Side-chain replacements in a minibinder against the sensor kinase ChiS

A tryptophan near the start of the target chain is the landmark of this site, with both helices of the starting binder resting against it. The target is ChiS, the chitin catabolic cascade sensor histidine kinase of the Vibrionaceae, and the segment used here presents a mostly helical surface to a 64-residue minibinder. All structures and binding outcomes below are computed predictions, not measurements.

Target sequence: MDTMKTTLKVWENSNHKSKFELAEESGLWRVYLDRSTLQTRTLDKYLHIETLPKTPRWRTVLSTIDFVLERSHSHPEGRRELAQMKEQLQQLIHQ

Starting binder: MNLSPEKQRLLRLAIVAVLTLAFFLLSVEEEKKEKGMSKEKSEEAKKTIKSAFNTFNKILKAIS

Computed backbone of the complex, before any changes:
Amino acid sequence: MDTMKTTLKVWENSNHKSKFELAEESGLWRVYLDRSTLQTRTLDKYLHIETLPKTPRWRTVLSTIDFVLERSHSHPEGRRELAQMKEQLQQLIHQ
Amino acid sequence: MNLSPEKQRLLRLAIVAVLTLAFFLLSVEEEKKEKGMSKEKSEEAKKTIKSAFNTFNKILKAIS
């Protein structure tokens, strides 16, 4: 249990830069300029369990995964695992 | 919603895990394009991805 939370926490810390690039290039998540810093307010809510909306925007989540799959070919096994996770999540949403 | 409160929390964790992994893979792609990755960093990335995938599967099993 604690290993799962620790793994998620490490990942949250390592995604900062790529978050802005995805949001701008995909158009899926709004980017704001606030006090000379770029902000992804809604996307940030999706990266932390305490702020994730109760009714998540499922289509946007799935589209974000697709965007990454189209652009992440350097790590084939990781890409395959992400694709499998997408499919499993999609099945849960449509049950 | 059809799920119990505990299962709803597990589903939300699964969403966080999936998006976190997706952004991690994208950052790995960017680093490889700009500088290439050392063998040591590549092995760390593989371990992190495997751990994330295993964690996600445990979450799904708990929901089902």

Each trial modifies the incumbent, meaning the best design so far, and is compared with it. Replacements are always in the binder.

Trial 1. Carrying Leu60Met, the binder is predicted to interact with the target more strongly than the starting design does. Leu60, late in the second helix, lies against target Gln88 and Leu92. Methionine keeps only Gln88 in this model, but binder Val18 and Phe56 both pick up target Leu89. An unbranched, flexible side chain may let this end of the interface settle more comfortably, though that is only an inference. Met60 is carried forward.

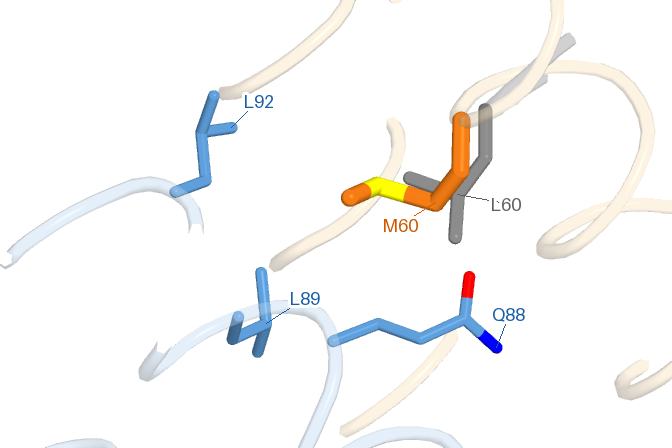
Leu60Met near target Gln88, Leu89 and Leu92, with the old side chain in gray, the new one in orange and target residues in blue. Here and below, any dashes link polar atoms that lie close in one sampled model; some don't hold up in repeat predictions, and the text doesn't count them.

Trial 2. Once Glu29Asp is introduced, the modelled binding is neither tighter nor weaker. Glu29, in the first helix, hydrogen bonds to the backbone of target His73 and Ser74 and to the Ser74 side chain. Aspartate loses touch with target Arg71 but preserves those bonds, so this loop seems content with a carboxylate of either length. The incumbent keeps Glu29.

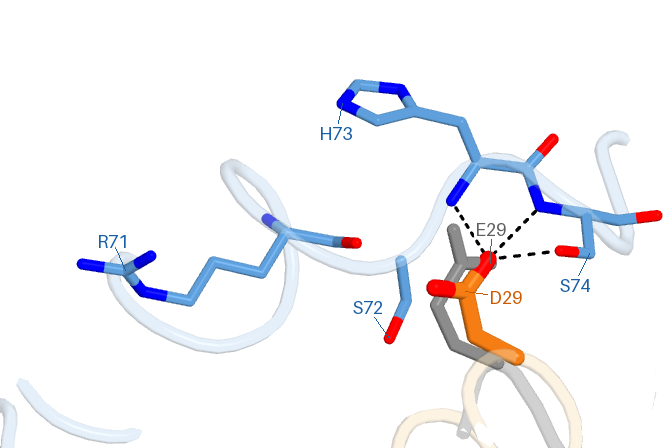
Glu29Asp beside target Arg71, Ser72, His73 and Ser74.

Trial 3. Swap in Ser51Ala and the design is expected to bind much like the incumbent. Ser51, in the second helix, only grazes target Thr3 and Thr7. Alanine has no lasting contact, while binder Thr48 picks up Thr7. The hydroxyl apparently contributes little, and Ser51 stays.

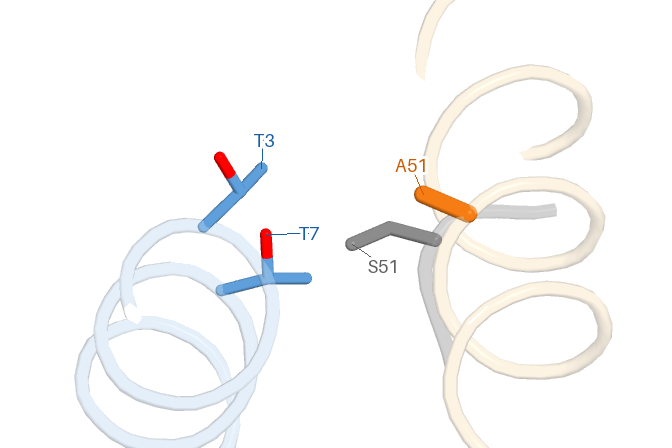
Ser51Ala with target Thr3 and Thr7.

Trial 4. With Leu13Met, the binder's predicted hold on the target is essentially unchanged. Leu13, in the first helix, touches target Met4 and Ile49, and methionine extends to Lys5 and Leu8 as well. Elsewhere, contacts are traded: binder Val16 gains target His48, for example, while binder Ile15 loses target Val61. Gains and losses may simply cancel, and the replacement is not kept.

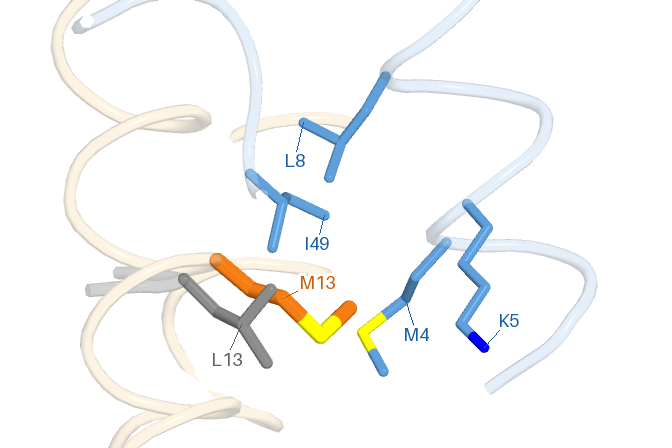
Leu13Met among target Met4, Lys5, Leu8 and Ile49.

Trial 5. Should Ser27Asp be adopted, the target is predicted to be held about equally tightly. Ser27, in the first helix, hydrogen bonds to target Asn15, whereas aspartate bonds to Ser18 and to the backbone of Lys17 and Ser18. Meanwhile binder Glu30 loses its own bond to Ser18, and binder Glu34 its salt bridge with Lys17. This looks like one polar network replacing another of similar worth, and the incumbent stands.

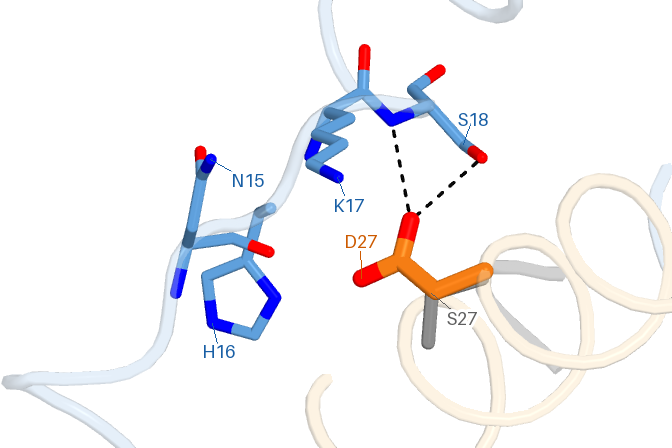
Ser27Asp alongside target Asn15, His16, Lys17 and Ser18.

Trial 6. Carrying Phe53Tyr, the binder forms a computed interaction that roughly matches the incumbent's. Either ring, projecting from the second helix, lies against target Glu81, Gln84 and Met85, and tyrosine adds a hydrogen bond to Gln84. Such a bond must compete with water, which may be why it brings no clear benefit. Phe53 remains.

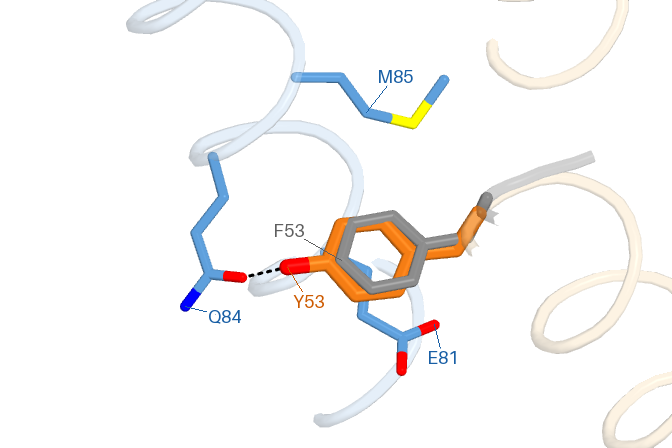
Phe53Tyr with target Glu81, Gln84 and Met85.

Trial 7. Once Leu13Val and Ile63Glu are introduced together, predicted binding stays about where it was. Valine retains target Ile49 and exchanges target Met4 for Met1. At the end of the second helix, glutamate gives up the contact Ile63 makes with target Leu92, which binder Leu10 now touches. The pair is tolerated, though the separate effects are unknown, and neither is carried forward.

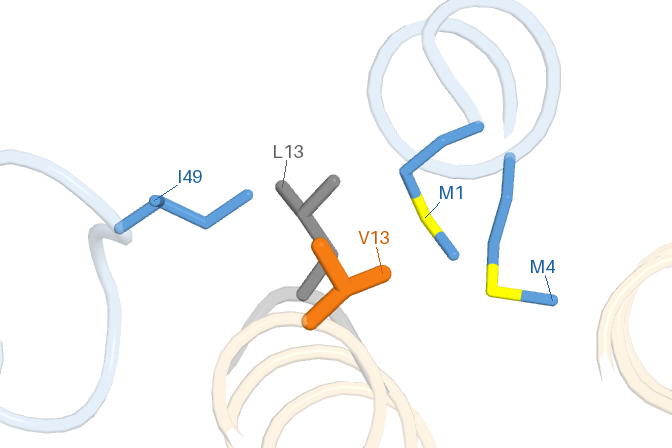
Leu13Val near target Met1, Met4 and Ile49.

Trial 8. Swap in Leu19Tyr and the design ends up a weaker binder in the prediction. Leu19 points from the middle of the first helix toward target Tyr46, Val61 and Thr64. Tyrosine keeps these and also reaches Trp29, Leu43 and Leu47. Touching more residues need not mean fitting better: a rigid ring may crowd this largely nonpolar pocket, or its hydroxyl may be buried without a partner. Leu19 stays.

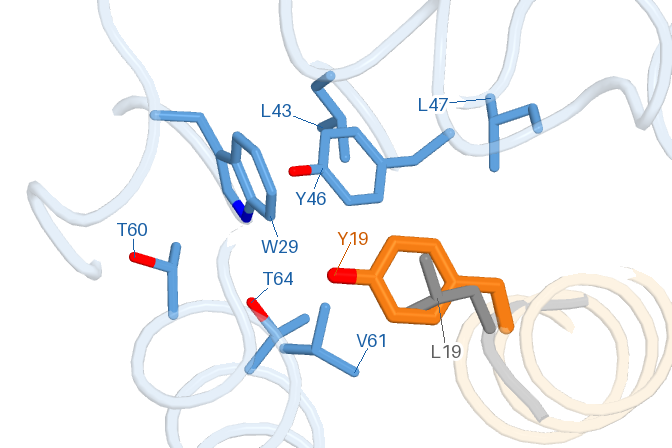
Leu19Tyr among target Trp29, Leu43, Tyr46, Leu47, Thr60, Val61 and Thr64.

Trial 9. With Phe23Leu and Ser27Ala, the modelled hold on the target tightens. The positions are a turn apart on the first helix. Leucine keeps the ring's contacts with target Lys19, Leu22 and Leu47, sheds Trp11, Leu43 and Thr64, and makes a backbone hydrogen bond to Ser18. Alanine trades serine's hydrogen bond to target Asn15 for simple contact with Ser14 and Asn15. Smaller side chains may help the helix seat itself, but neither replacement can be credited alone. Both enter the incumbent.

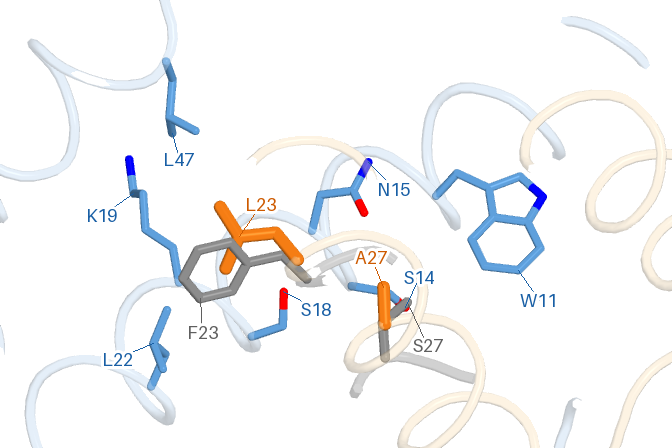
Phe23Leu and Ser27Ala with target Trp11, Ser14, Asn15, Ser18, Lys19, Leu22 and Leu47.

Trial 10. Should Val18Trp be adopted, the target is expected to be held far more weakly. Val18, on the first helix, fits against target Ile65, Met85 and Leu89. Tryptophan additionally meets Val61, Leu62 and Lys86. The likely trouble is volume, since an indole wedged where valine suffices could keep the surrounding surfaces from closing properly. Val18 is retained.

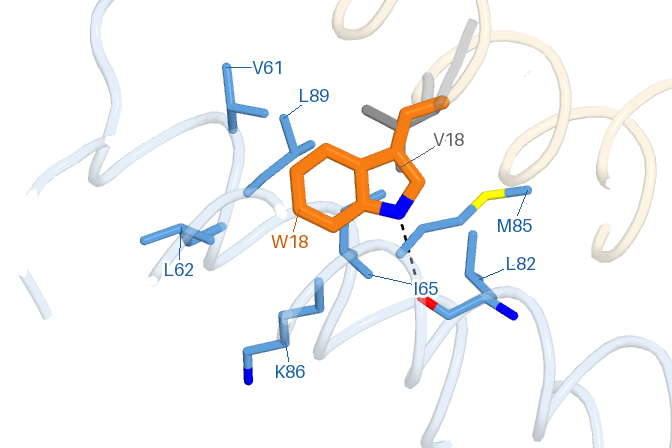
Val18Trp among target Val61, Leu62, Ile65, Leu82, Met85, Lys86 and Leu89.

Trial 11. Carrying Phe56Tyr, the binder is predicted to engage the target about as well as the incumbent. Phe56, in the second helix, rests on target Met85, Gln88 and Leu89. Tyrosine stays on Met85 and Gln88 and hydrogen bonds to the Met85 backbone, but both it and binder Val18 lose Leu89. A polar gain may offset a nonpolar loss, and Phe56 stays.

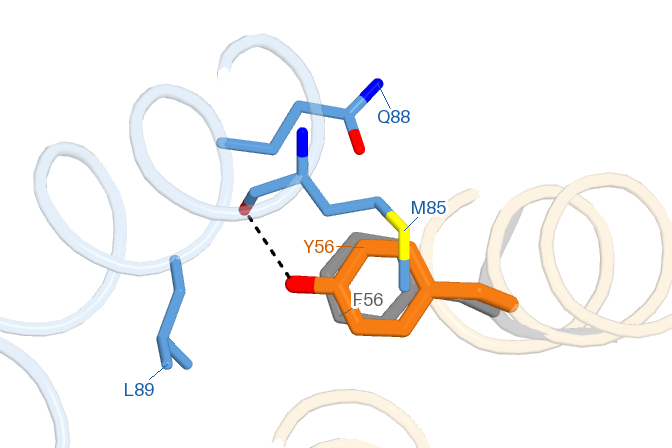
Phe56Tyr beside target Met85, Gln88 and Leu89.

Trial 12. Once Ser42Glu is introduced, computed binding becomes neither tighter nor weaker. Neither side chain at this second-helix position makes a persistent contact with the target, so the added charge presumably has little to act on. The incumbent is unchanged.

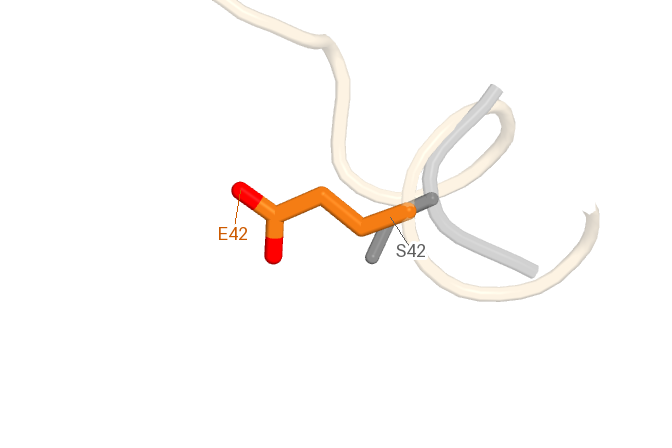
Ser42Glu, with no target residue near enough to be drawn.

Trial 13. Swap in Lys41Glu and the predicted affinity ends up level with the incumbent's. Lys41, early in the second helix, leans on target Val10 and Trp11, while glutamate merely brushes Trp11. That the charge can be reversed so quietly suggests this lysine is no anchor. The replacement is left out.

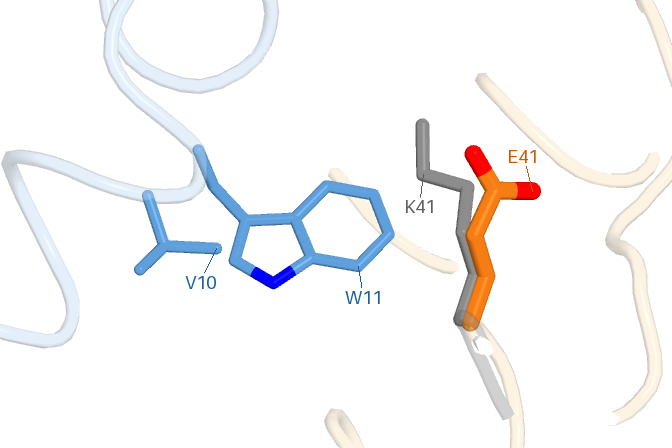
Lys41Glu next to target Val10 and Trp11.

Trial 14. With Met60Leu, the binder's predicted grip loosens. This restores the starting residue, and in the present background both side chains touch target Gln88 and Leu92. The differences lie elsewhere: binder Val18 and Phe56 lose target Leu89, and binder Met1 loses target Trp58. This mirrors trial 1 and suggests that methionine acts through the surrounding packing. Leu89 is unlikely to be the whole explanation, because Phe56Tyr loses the same contacts with it at no clear cost. Met60 stays.

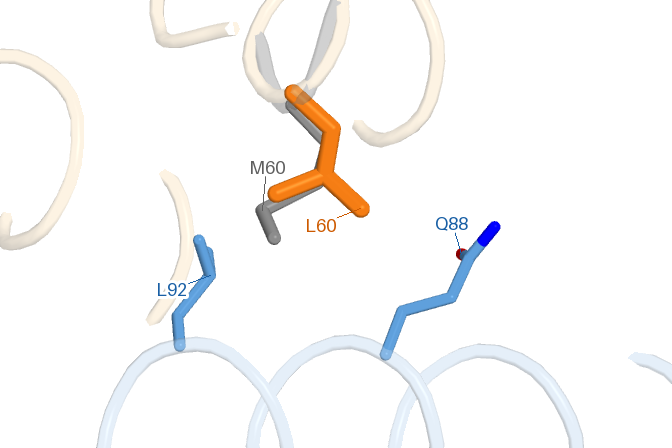
Met60Leu with target Gln88 and Leu92.

Trial 15. Should Leu19Met and Met37Val be adopted, the target is expected to be held about as tightly as before. Methionine at 19 keeps target Tyr46, Val61 and Thr64 and adds Trp29. In the loop between the binder's helices, valine loses the contact Met37 has with target Trp11. The pocket around position 19 seems to accept a flexible nonpolar chain more readily than tyrosine, although the paired replacements could mask each other. Neither is kept.

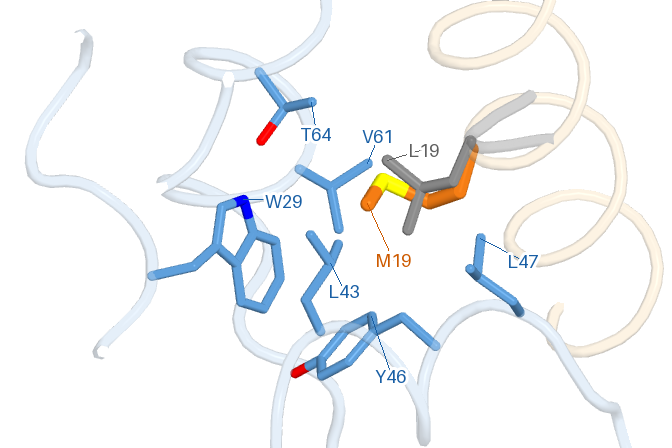
Leu19Met among target Trp29, Leu43, Tyr46, Leu47, Val61 and Thr64.

Trial 16. Carrying Leu26Phe, the binder forms a weaker modelled interaction than the incumbent does. Leu26, in the first helix, sits against target Ser18, Leu22 and Val68, and the ring adds Glu21 and Phe67. However, binder Leu23 loses target Leu22, and binder Glu30 comes close to the similarly charged target Glu25. The extra bulk plausibly disturbs its neighbours, and Leu26 remains.

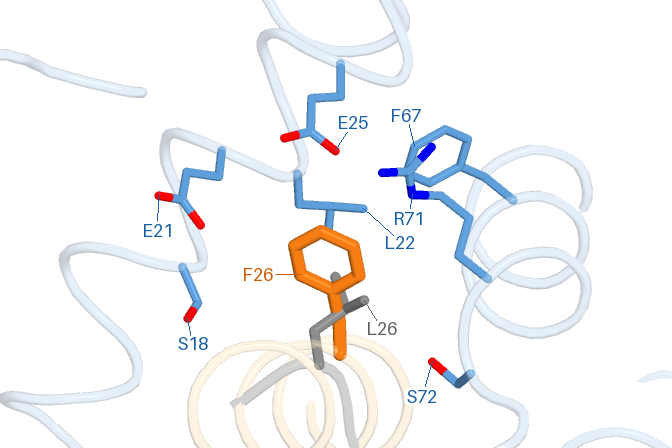
Leu26Phe with target Ser18, Glu21, Leu22, Glu25, Phe67, Arg71 and Ser72.

Trial 17. Once Lys41Met is introduced, the design is predicted to bind no more and no less tightly. Methionine touches target Val10 and Trp11 just as lysine does. With positive, negative and neutral side chains all faring alike, position 41 appears permissive. The incumbent keeps lysine.

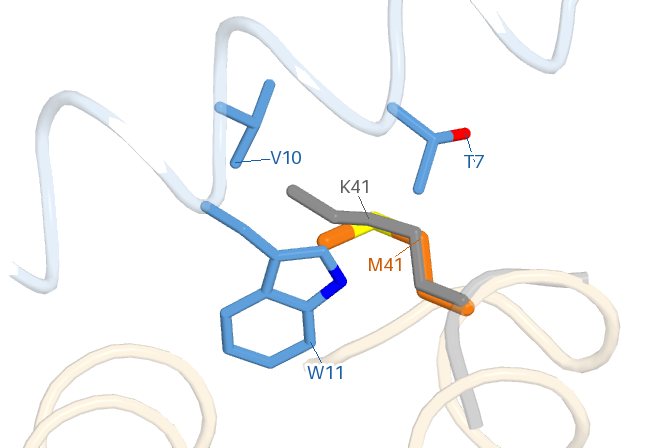
Lys41Met near target Thr7, Val10 and Trp11.

Trial 18. Swap in Leu21Thr and the design ends up a stronger binder by prediction. Leu21, in the first helix, touches target Met85, while the smaller threonine touches both Leu82 and Met85. A turn away, binder Leu25 gains target Val68, Ser72 and His75, although binder Arg12 loses target Ile49 and binder Met1 loses target Trp58. Trimming the side chain may let the middle of the helix lie closer, and no hydrogen bond from threonine to the target is seen. Thr21 is carried forward.

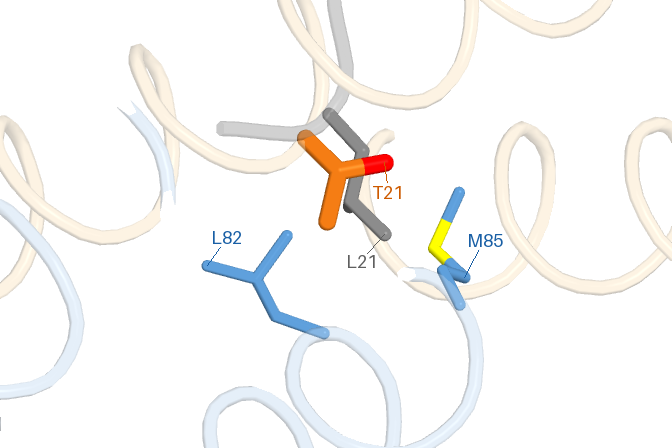
Leu21Thr beside target Leu82 and Met85.

The best design overall combines Leu21Thr, Phe23Leu, Ser27Ala and Leu60Met. It is predicted to bind far better than the starting design, and its interface is modelled with confidence.

Final binder: MNLSPEKQRLLRLAIVAVLTTALFLLAVEEEKKEKGMSKEKSEEAKKTIKSAFNTFNKIMKAIS

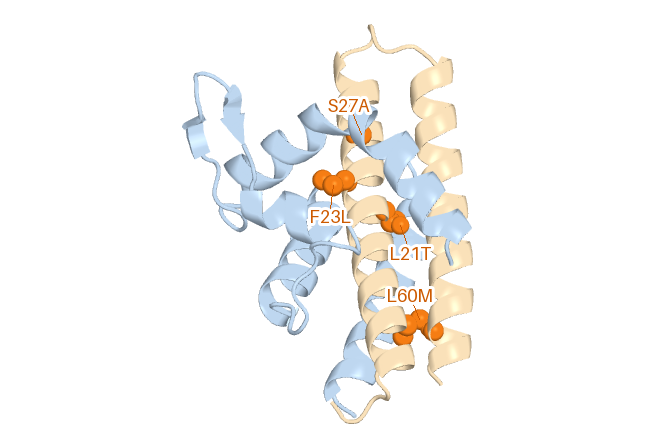
The whole final complex, with the target in pale blue, the binder in pale orange and the side chains that differ from the start as orange spheres.

So what does ChiS want from a binder? The predictions favor a first helix with a mostly aliphatic face of modest bulk. Binder Leu11 and Ile15 cover target Trp58, Val18 meets target Ile65, Met85 and Leu89, Leu19 sits against target Tyr46 and Thr64, and Leu25 lies by target Val68 and Leu82. Threonine is preferred to leucine at 21, Leu23 and Ala27 are favored as a pair, and leucine suits 26. A carboxylate of either length at 29 can hydrogen bond to the target's His73 and Ser74 loop.

On the second helix, the favored design places Thr48 on the landmark target Trp11 and pairs Lys50 with target Glu77 and Glu81, though neither position is varied here. Phenylalanine or tyrosine serves at 53 or 56, over target Met85, and methionine is preferred to leucine at 60 in both backgrounds tested. The replacements tried at binder positions 13, 41, 42 and 51 make little difference. What the predictions advise against is aromatic bulk at 19, at 26 and above all at 18, where each ring tried touches more of the target yet weakens the computed binding.